Recognition of Hfq by an antibody Fv

A protein surface that mixes charged side chains, amides and small nonpolar patches is already well solvated, and a binder must compensate for the water it displaces. The RNA-binding protein Hfq, from a bacterium of the Terrabacteria group, posed this problem for an antibody Fv. Every structure and effect on binding described here came from computation, not experiment.

Target sequence: MARTPTNLQDAVLNQIRKGNIPVTVYLVNGVQLKGVIRAFDNFTVMLEHEGKQLMVYKHAISTVSPMRPVNYLPASANAEQRRPAPAEGPGGG

Starting design: VH: QVQLQQSGTELKKPGASVKISCKATGYTFTDYFIEWIKQRPGHGLEWIGEIDPKNGFTNYNENFKGKATFTANTSSNTVYMQLSSLTSEDSAVYYCARTSSSGDIEYWGQGTLVTVSA VL: DIVMTQSQKFMSTSVGDRVSVTCKASQNILSFLAWYQEKPGQSPKTLIYSASKRHSGVPDRFTGSASGTDFTLTITNVQSEDLAEYFCQQYLTMLETFGGGTKLEIK

Predicted complex (target, then binder):
């Protein structure tokens, strides 16, 4: 049995958080929140937007759009290693 | 060359506090998280928590909330960990470490021995 | 919490041998597994990240592999300087956890 369906979500969020990758968080009500993920747990994401901390409930999120690629590949892939770069991402996000 | 230089051995009495420093050189200090790791014989390694020096934001292992407090001084490229209300259970080697953006540890400090005895 | 188990606390081997250090995760951690080497009197050093990728400067004789939640550090052609304690670590979650360590003795 698949152990936890949230393992991929946790991996992606943790990689975004640790990498200081800027995101746009799209809420199910159509609101867009730009910022950096500071923390998260099973129910919430703490987003810093323009110096303010927003606690966003995971169930209100439709999409998290990172400004740079996130590496979460399985062990067999040998995919590119995510390394810190000053807030840089692909052009035009 | 990336280097994390920690302050020296501390001998403390129960109930005291201690502040350990970790000076980072060889890279842009604000680009990487610094973590703290506790090592006791027989207890292995424990993640205490982390600090992002860019903004001072911290995350702590629940077991260390109230025990450990992290700060950073970007003028001196130094991270600090303060341990409060010391008991014999706090006797350990403490490492600061710099993680990659993916979370694996890339560089370790040399360790700071803290001994708590009456 | 994700528990990382290294069931062998001590292992003994000889120069030139092949040895495998094992680590089991209590749940799926994908590839977010690292291996560290702590030689006597030295701080830990990163050997493997992402379960199987060698850090810069790590000899080819160190190989990381995974099968489900079972992770293995294999050292071929063991050298005398490989005398150390080896730790695994998961970094899937914000709360990182370490294995208990395996001390490798070289005869």
């Amino acid at each position: 049995m698949a152990r936890t369906p949230t393992n991929l979500q946790d991996a992606v969020l943790n990689q975004i958080r640790k990498g200081n990758i800027p995101v746009t968080v799209y809420l199910v009500n159509g609101v867009q929140l730009k910022g950096v993920i500071r923390a998260f747990d099973n129910f919430t994401v703490m987003l810093e937007h323009e110096g303010k901390q927003l606690m966003v409930y995971k169930h209100a999120i439709s999409t998290v759009s990172p400004m740079r690629p996130v590496n979460y590949l399985p062990a067999s892939a040998n995919a590119e290693q995510r390394r810190p770069a000053p807030a840089e991402g692909p052009g035009g996000g | 060359q990336v280097q994390l230089q920690q302050s020296g051995t501390e001998l403390k009495k129960p109930g005291a506090s201690v502040k350990i420093s970790c000076k980072a050189t060889g890279y842009t200090f604000t680009d990487y998280f610094i973590e703290w790791i506790k090592q006791r014989p027989g207890h292995g390694l424990e993640w205490i928590g982390e600090i992002d020096p860019k903004n001072g934001f911290t995350n702590y292992n629940e077991n260390f909330k109230g025990k450990a407090t992290f700060t950073a001084n970007t003028s001196s490229n130094t991270v600090y960990m303060q341990l409060s209300s010391l008991t014999s259970e706090d006797s350990a080697v403490y490492y600061c470490a710099r993680t990659s953006s993916s979370g694996d540890i890339e560089y370790w400090g040399q360790g700071t021995l803290v001994t708590v005895s009456a | 919490d994700i528990v990382m188990t290294q069931s062998q606390k001590f292992m003994s081997t000889s120069v030139g041998d092949r040895v495998s250090v094992t680590c089991k995760a209590s749940q799926n951690i994908l590839s977010f597994l690292a291996w560290y080497q702590e030689k006597p009197g030295q701080s830990p050093k990163t050997l493997i990240y992402s379960a199987s990728k060698r850090h810069s400067g790590v000899p080819d004789r160190f190989t990381g592999s995974a099968s489900g939640t079972d992770f293995t550090l294999t050292i071929t052609n063991v050298q005398s300087e490989d005398l150390a304690e080896y730790f695994c670590q998961q970094y899937l979650t914000m709360l990182e956890t370490f294995g208990g360590g395996t001390k490798l003795e070289i005869k």

The prefixes H: and L: mark the binder's heavy and light chains, and unprefixed residues belong to Hfq. Numbering is sequential along each chain. Each trial modified the working design, the best found up to that point, and was judged against it.

Trial 1 combined H:p.Phe57Lys, at a ring resting on Arg38, with L:p.Tyr49Leu, at a framework position without lasting contact. Predicted affinity fell sharply. The variant could not be placed reliably, but exchanging a ring for a cation beside arginine was a plausible cause.

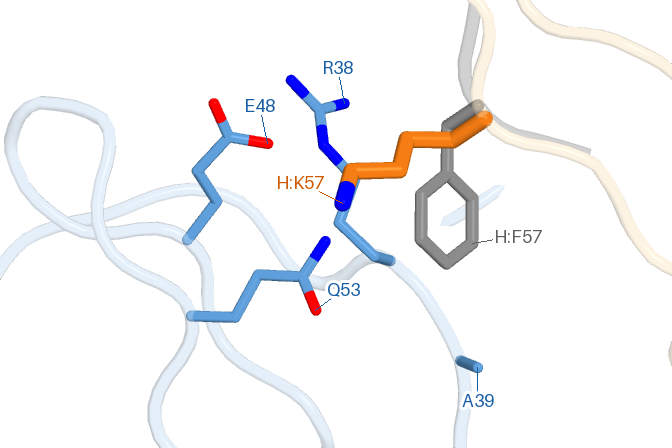
H:p.Phe57Lys near Arg38, Glu48 and Gln53, with the old side chain gray, the new one orange and target residues blue. Throughout, dashed lines are the polar contacts of just the one model drawn; the text follows the consensus of the predictions, so the two can differ.

Trial 2 made H:p.Thr99Ile and H:p.Ser102Asn in CDR-H3, where the original residues hydrogen-bonded to Lys18 and Gln15, respectively. The pair was predicted to impair binding. No dependable binding geometry emerged, and the loss of either small hydroxyl side chain may have mattered.

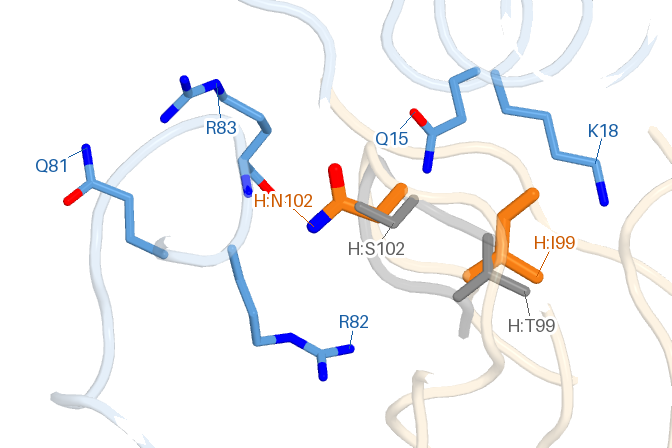
H:p.Thr99Ile and H:p.Ser102Asn with Gln15 and Lys18.

Trial 3 altered CDR-H1 through H:p.Asp31Asn and H:p.Phe33Tyr. The aspartate had no regular partner, whereas the phenylalanine lay against Lys18. The variant was expected to be a much weaker binder. Its placement was uncertain, leaving the cost of such conservative replacements unexplained.

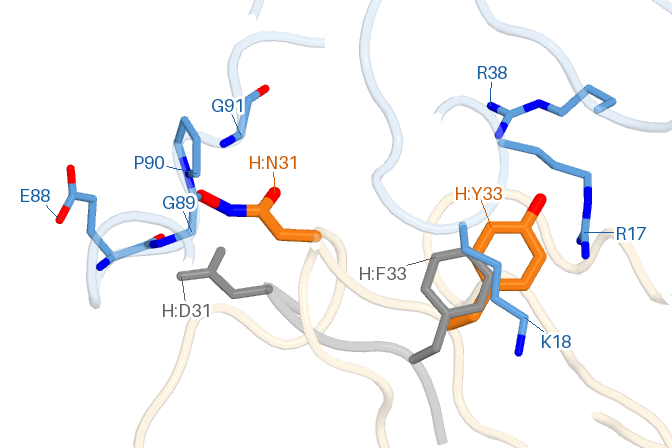
H:p.Asp31Asn and H:p.Phe33Tyr with Arg17, Lys18 and Arg38.

In trial 4, H:p.Asn55Arg replaced a CDR-H2 residue that grazed Arg38, and L:p.Asn28Gln a CDR-L1 residue whose backbone bonded to Asn7. The pair was predicted to be tolerated, without gain, and was not kept. In a shifted complex, H:Arg55 met Val36 and L:Gln28 retained the Asn7 bond, presumably because it required only backbone atoms.

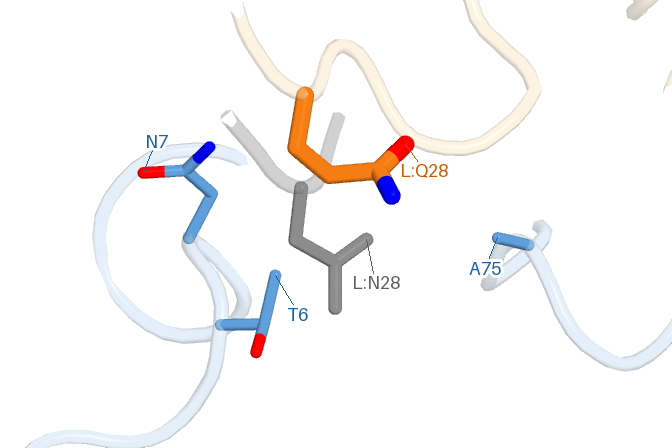
L:p.Asn28Gln near Thr6, Asn7 and Ala75.

Trial 5 paired H:p.Tyr32Phe, at a position without stable contact, with H:p.Ser102Tyr, at the serine bonded to Gln15. Predicted affinity fell, and the new contacts could not be established. As in trial 2, a larger residue at H:102 may have fitted poorly, although neither trial isolated it.

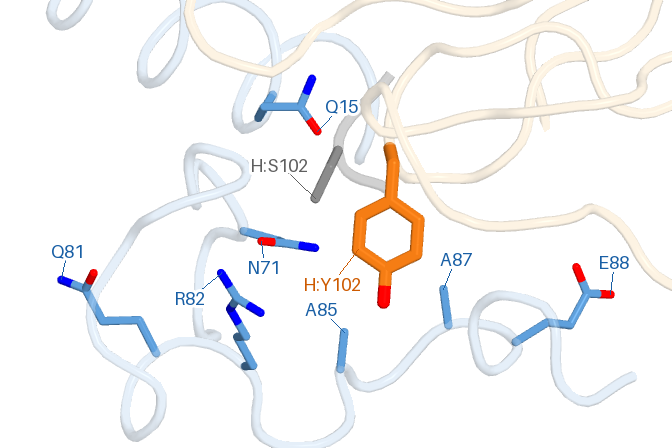
H:p.Ser102Tyr with Gln15, Asn71 and Gln81.

Trial 6 introduced H:p.Glu35Leu and H:p.Asn59Val. The glutamate had formed a salt bridge with Lys18, and the asparagine a hydrogen bond to the Arg38 backbone. The combination was predicted to be severely damaging. No trustworthy arrangement was found, but aliphatic side chains could supply neither interaction, which probably contributed.

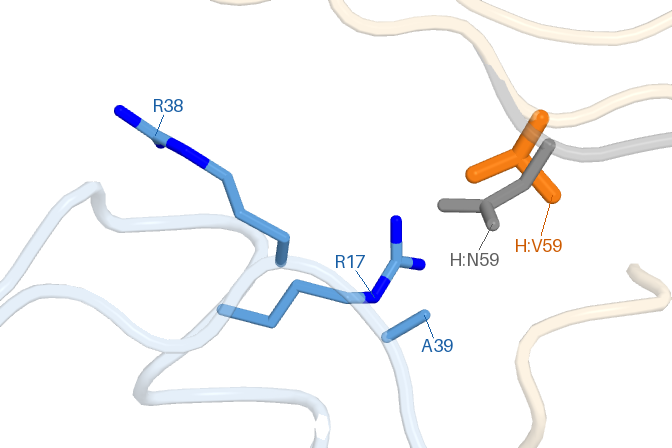
H:p.Asn59Val near Arg17, Arg38 and Ala39.

Trial 7 joined H:p.Asp104Glu, at a residue lacking a steady partner, to L:p.Ser31Lys, at a serine that bonded to the Leu73 backbone and touched Ala75. Predicted affinity was essentially unchanged, so the starting design stood. The binder shifted, with L:Lys31 against Pro74 and L:Gln27 bonded to Asn7, suggesting an even exchange of contacts.

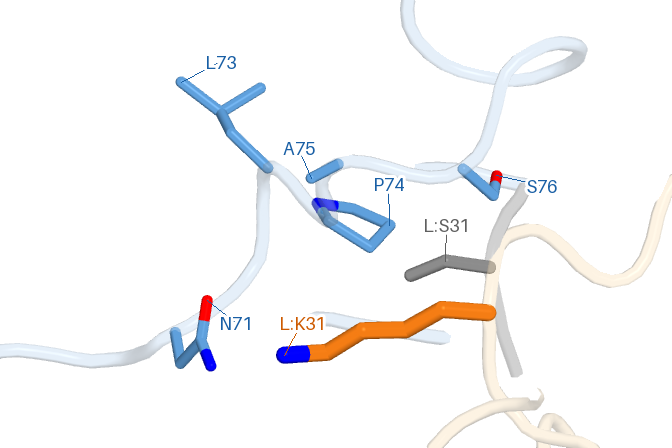
L:p.Ser31Lys beside Leu73, Pro74 and Ala75.

Trial 8 made L:p.Phe32His and L:p.Leu92Thr. The CDR-L1 phenylalanine had contacted Ala11, Gln15 and Tyr72, while the CDR-L3 leucine touched Asn7 and Ala11 and bonded through its backbone to Asn14. The variant was predicted to bind more tightly and became the working design. L:His32 lay against Gln15 and Asn71 and hydrogen-bonded to the Asn71 backbone, while L:Thr92 preserved the Asn14 bond. The binder moved, gaining light-chain contacts with Thr6, Asn71 and Tyr72 but losing heavy-chain hydrogen bonds to Gly19, Asn20 and Arg38. A polar ring may have suited these amide-rich surroundings, though the credit belonged to the pair.

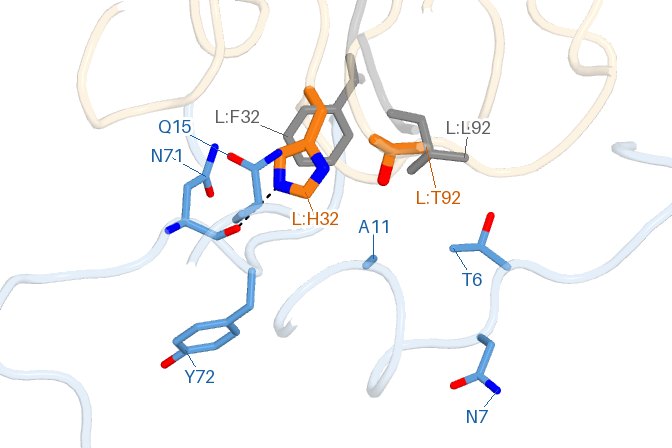
L:p.Phe32His and L:p.Leu92Thr with Ala11, Gln15, Asn71 and Tyr72.

Trial 9 tested H:p.Asp52Glu, at a salt bridge to Arg38, and L:p.Tyr91Trp, at a residue whose backbone bonded to Gln15. Much weaker binding was predicted. Without a reliable model, crowding by either larger side chain remained only a possible explanation.

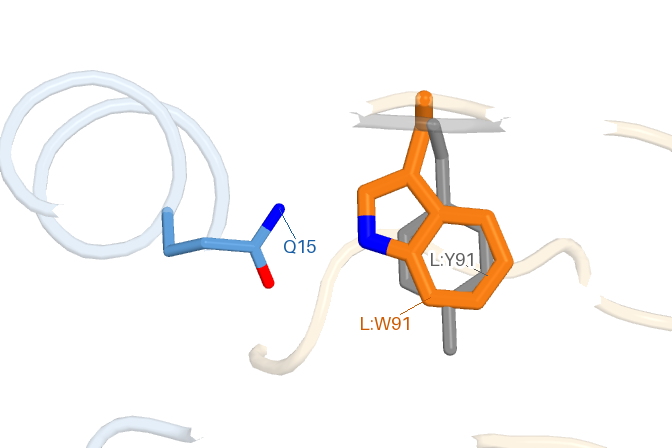
L:p.Tyr91Trp beside Gln15.

In trial 10, H:p.Phe33Asp replaced the ring on Lys18, and L:p.Thr92Phe the threonine bonded to Asn14. Together they were predicted to be damaging. H:Asp33 bonded to Asn20 instead of pairing with Lys18, and L:Phe92 touched Ala11 while keeping its backbone bond. The shifted complex also lost the bridge from H:Glu50 to Lys18, so poorer enclosure of that lysine was a likely factor.

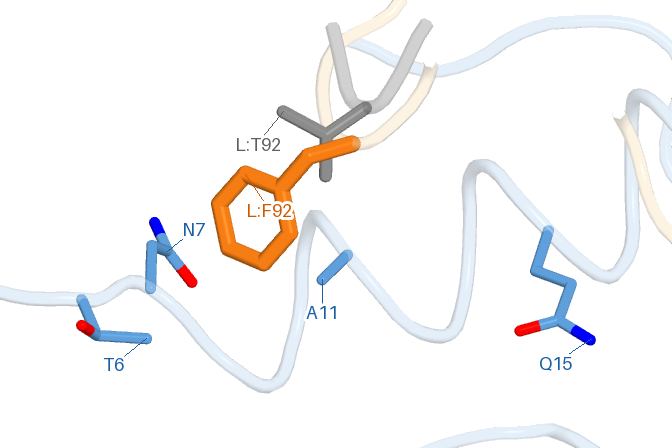
L:p.Thr92Phe near Thr6, Asn7, Ala11 and Gln15.

Trial 11 added hydroxyls to the rings on Lys18 and Arg38 through H:p.Phe33Tyr and H:p.Phe57Tyr. The variant was expected to bind about as well as the working design and was set aside. Both rings kept their partners, and H:Tyr57 added a hydrogen bond to Gln53 that perhaps only repaid its desolvation.

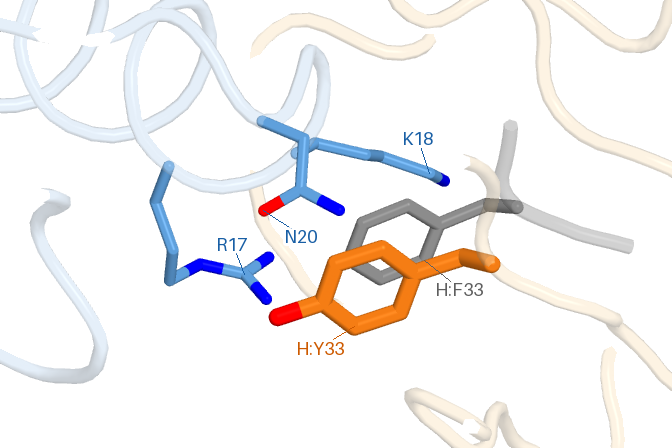
H:p.Phe33Tyr with Arg17, Lys18 and Asn20.

Trial 12 repeated H:p.Phe57Tyr, beside Arg38, with H:p.Glu50Ser, at a carboxylate bridging Arg17 and Lys18. Predicted affinity fell steeply, and the complex was poorly defined. Since the tyrosine had been tolerated in trial 11, loss of the charge was the likelier cause.

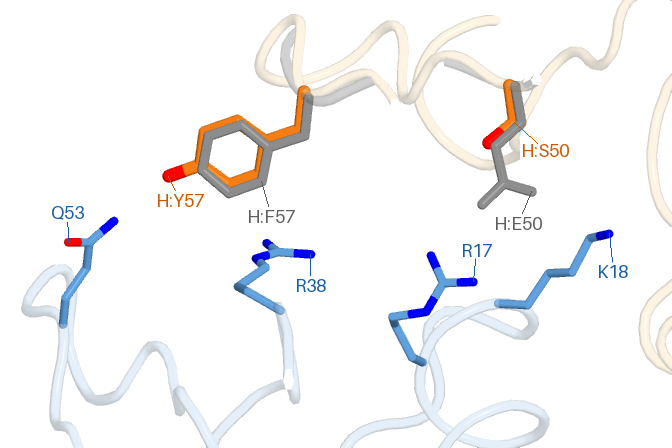
H:p.Glu50Ser and H:p.Phe57Tyr with Arg17, Lys18, Arg38 and Gln53.

Trial 13 combined H:p.Phe33Tyr, at the ring on Lys18, with H:p.Asn55Phe, at the asparagine skimming Arg38. The pair was predicted to be highly advantageous and entered the working design. H:Phe55 lay across Arg38, Glu48 and Gln53, while H:Tyr33 rested on Arg17 and bonded to the Arg38 backbone. Neighboring residues gained contacts with Asn20, Arg38 and Glu48, although H:Glu50 lost its bridge to Lys18. The tyrosine had brought no gain in its other pairings, which pointed to the new phenyl ring covering long polar side chains, alone or in cooperation with it.

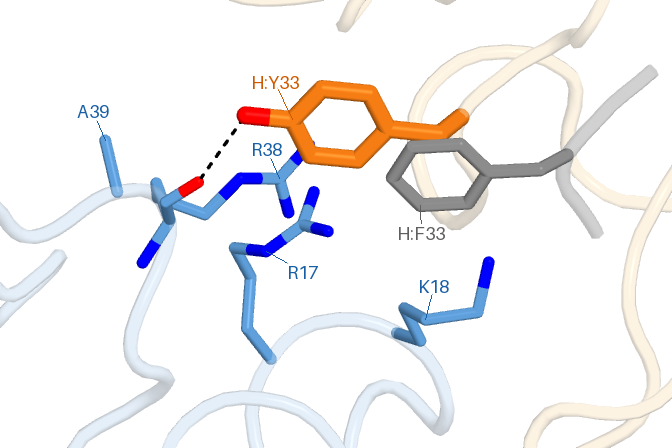
H:p.Phe33Tyr with Arg17, Lys18, Arg38 and Ala39.

Trial 14 made H:p.Glu35Asp and H:p.Thr99Trp. The glutamate had paired with the charge of Lys18, and the threonine had bonded to that residue's backbone. Predicted affinity rose, and both replacements were carried forward. H:Asp35 maintained the salt bridge, H:Trp99 covered Gln15 and Lys18, and H:Tyr33 and H:Glu50 also engaged the lysine, while L:Ala66 lost backbone bonds to Ser76 and Ala77. The shorter acid may have made room for the indole, giving the lysine aromatic cover along its methylenes and carboxylates at its tip.

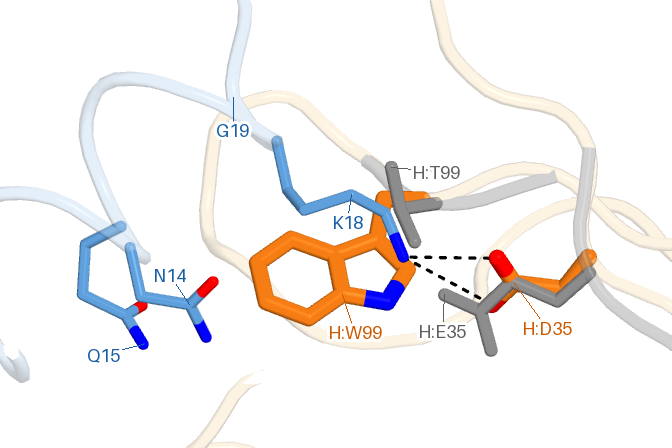
H:p.Glu35Asp and H:p.Thr99Trp with Asn14, Gln15, Lys18 and Gly19.

Trial 15 introduced H:p.Trp99Asn, at the indole on Gln15 and Lys18, and H:p.Ser101Gln, at a serine brushing Gly19, Ile21 and Arg68. The variant was predicted to bind more weakly. H:Asn99 touched only Lys18, and the contact of H:Gln101 with Gly19 apparently did not make up for the lost aromatic surface.

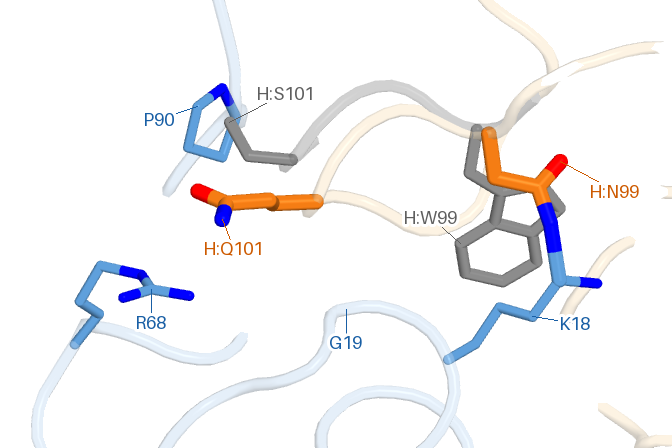
H:p.Trp99Asn and H:p.Ser101Gln with Lys18, Gly19 and Arg68.

Trial 16 replaced the same indole through H:p.Trp99Asp, alongside L:p.Asn28Asp at a residue that touched Thr6 and bonded to it through the backbone. This was predicted to impair binding greatly. H:Asp99 formed a salt bridge with Lys18 but left Gln15, and L:Asp28 still touched Thr6 without the hydrogen bond. Some heavy-chain contacts with Arg38 also disappeared. Another carboxylate near an already paired lysine was probably a poor substitute for packing, though the light-chain replacement may have shared the cost.

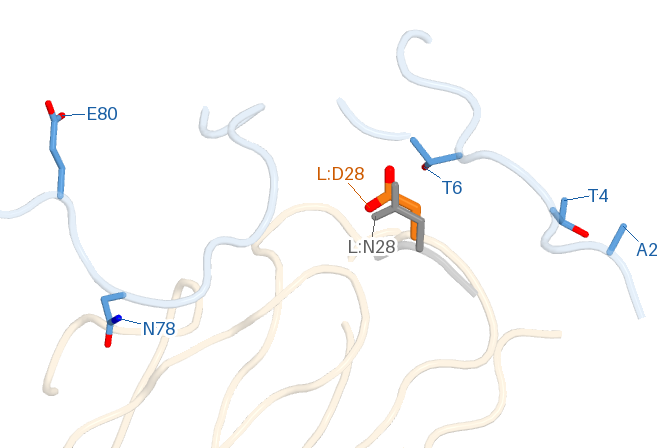
L:p.Asn28Asp near Thr4, Thr6 and Asn78.

The best design overall came from trial 14 and was expected to be a far stronger binder than the starting Fv. It carried H:p.Phe33Tyr, H:p.Glu35Asp, H:p.Asn55Phe, H:p.Thr99Trp, L:p.Phe32His and L:p.Leu92Thr, and its interface was modelled with confidence.

Final design: VH: QVQLQQSGTELKKPGASVKISCKATGYTFTDYYIDWIKQRPGHGLEWIGEIDPKFGFTNYNENFKGKATFTANTSSNTVYMQLSSLTSEDSAVYYCARWSSSGDIEYWGQGTLVTVSA VL: DIVMTQSQKFMSTSVGDRVSVTCKASQNILSHLAWYQEKPGQSPKTLIYSASKRHSGVPDRFTGSASGTDFTLTITNVQSEDLAEYFCQQYTTMLETFGGGTKLEIK

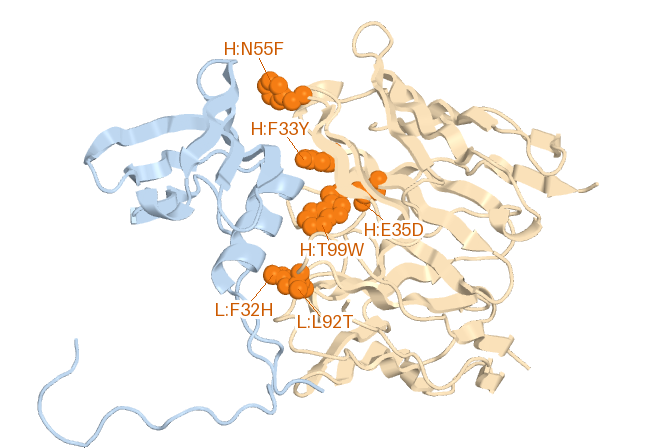
The final complex, with Hfq pale blue, the binder pale orange and side chains that differ from the start as orange spheres.

The predictions favored a binder that met Arg17, Lys18 and Arg38 with both carboxylates and aromatic rings. Acids at H:35, H:50 and L:96 paired with Lys18, H:Glu50 also reached Arg17, and tyrosine at H:33 and tryptophan at H:99 supplied the cover. Arg38 was best served by aspartate at H:52 and rings at H:55 and H:57. On the light chain, histidine at L:32 together with threonine at L:92 suited the amides of Asn14, Gln15 and Asn71. With the caution that all replacements were made in pairs, the predictions disfavored removing the acids at H:35 or H:50, putting charges in place of the rings at H:33, H:57 or H:99, and enlarging H:Ser102, or H:Asp52 together with L:Tyr91.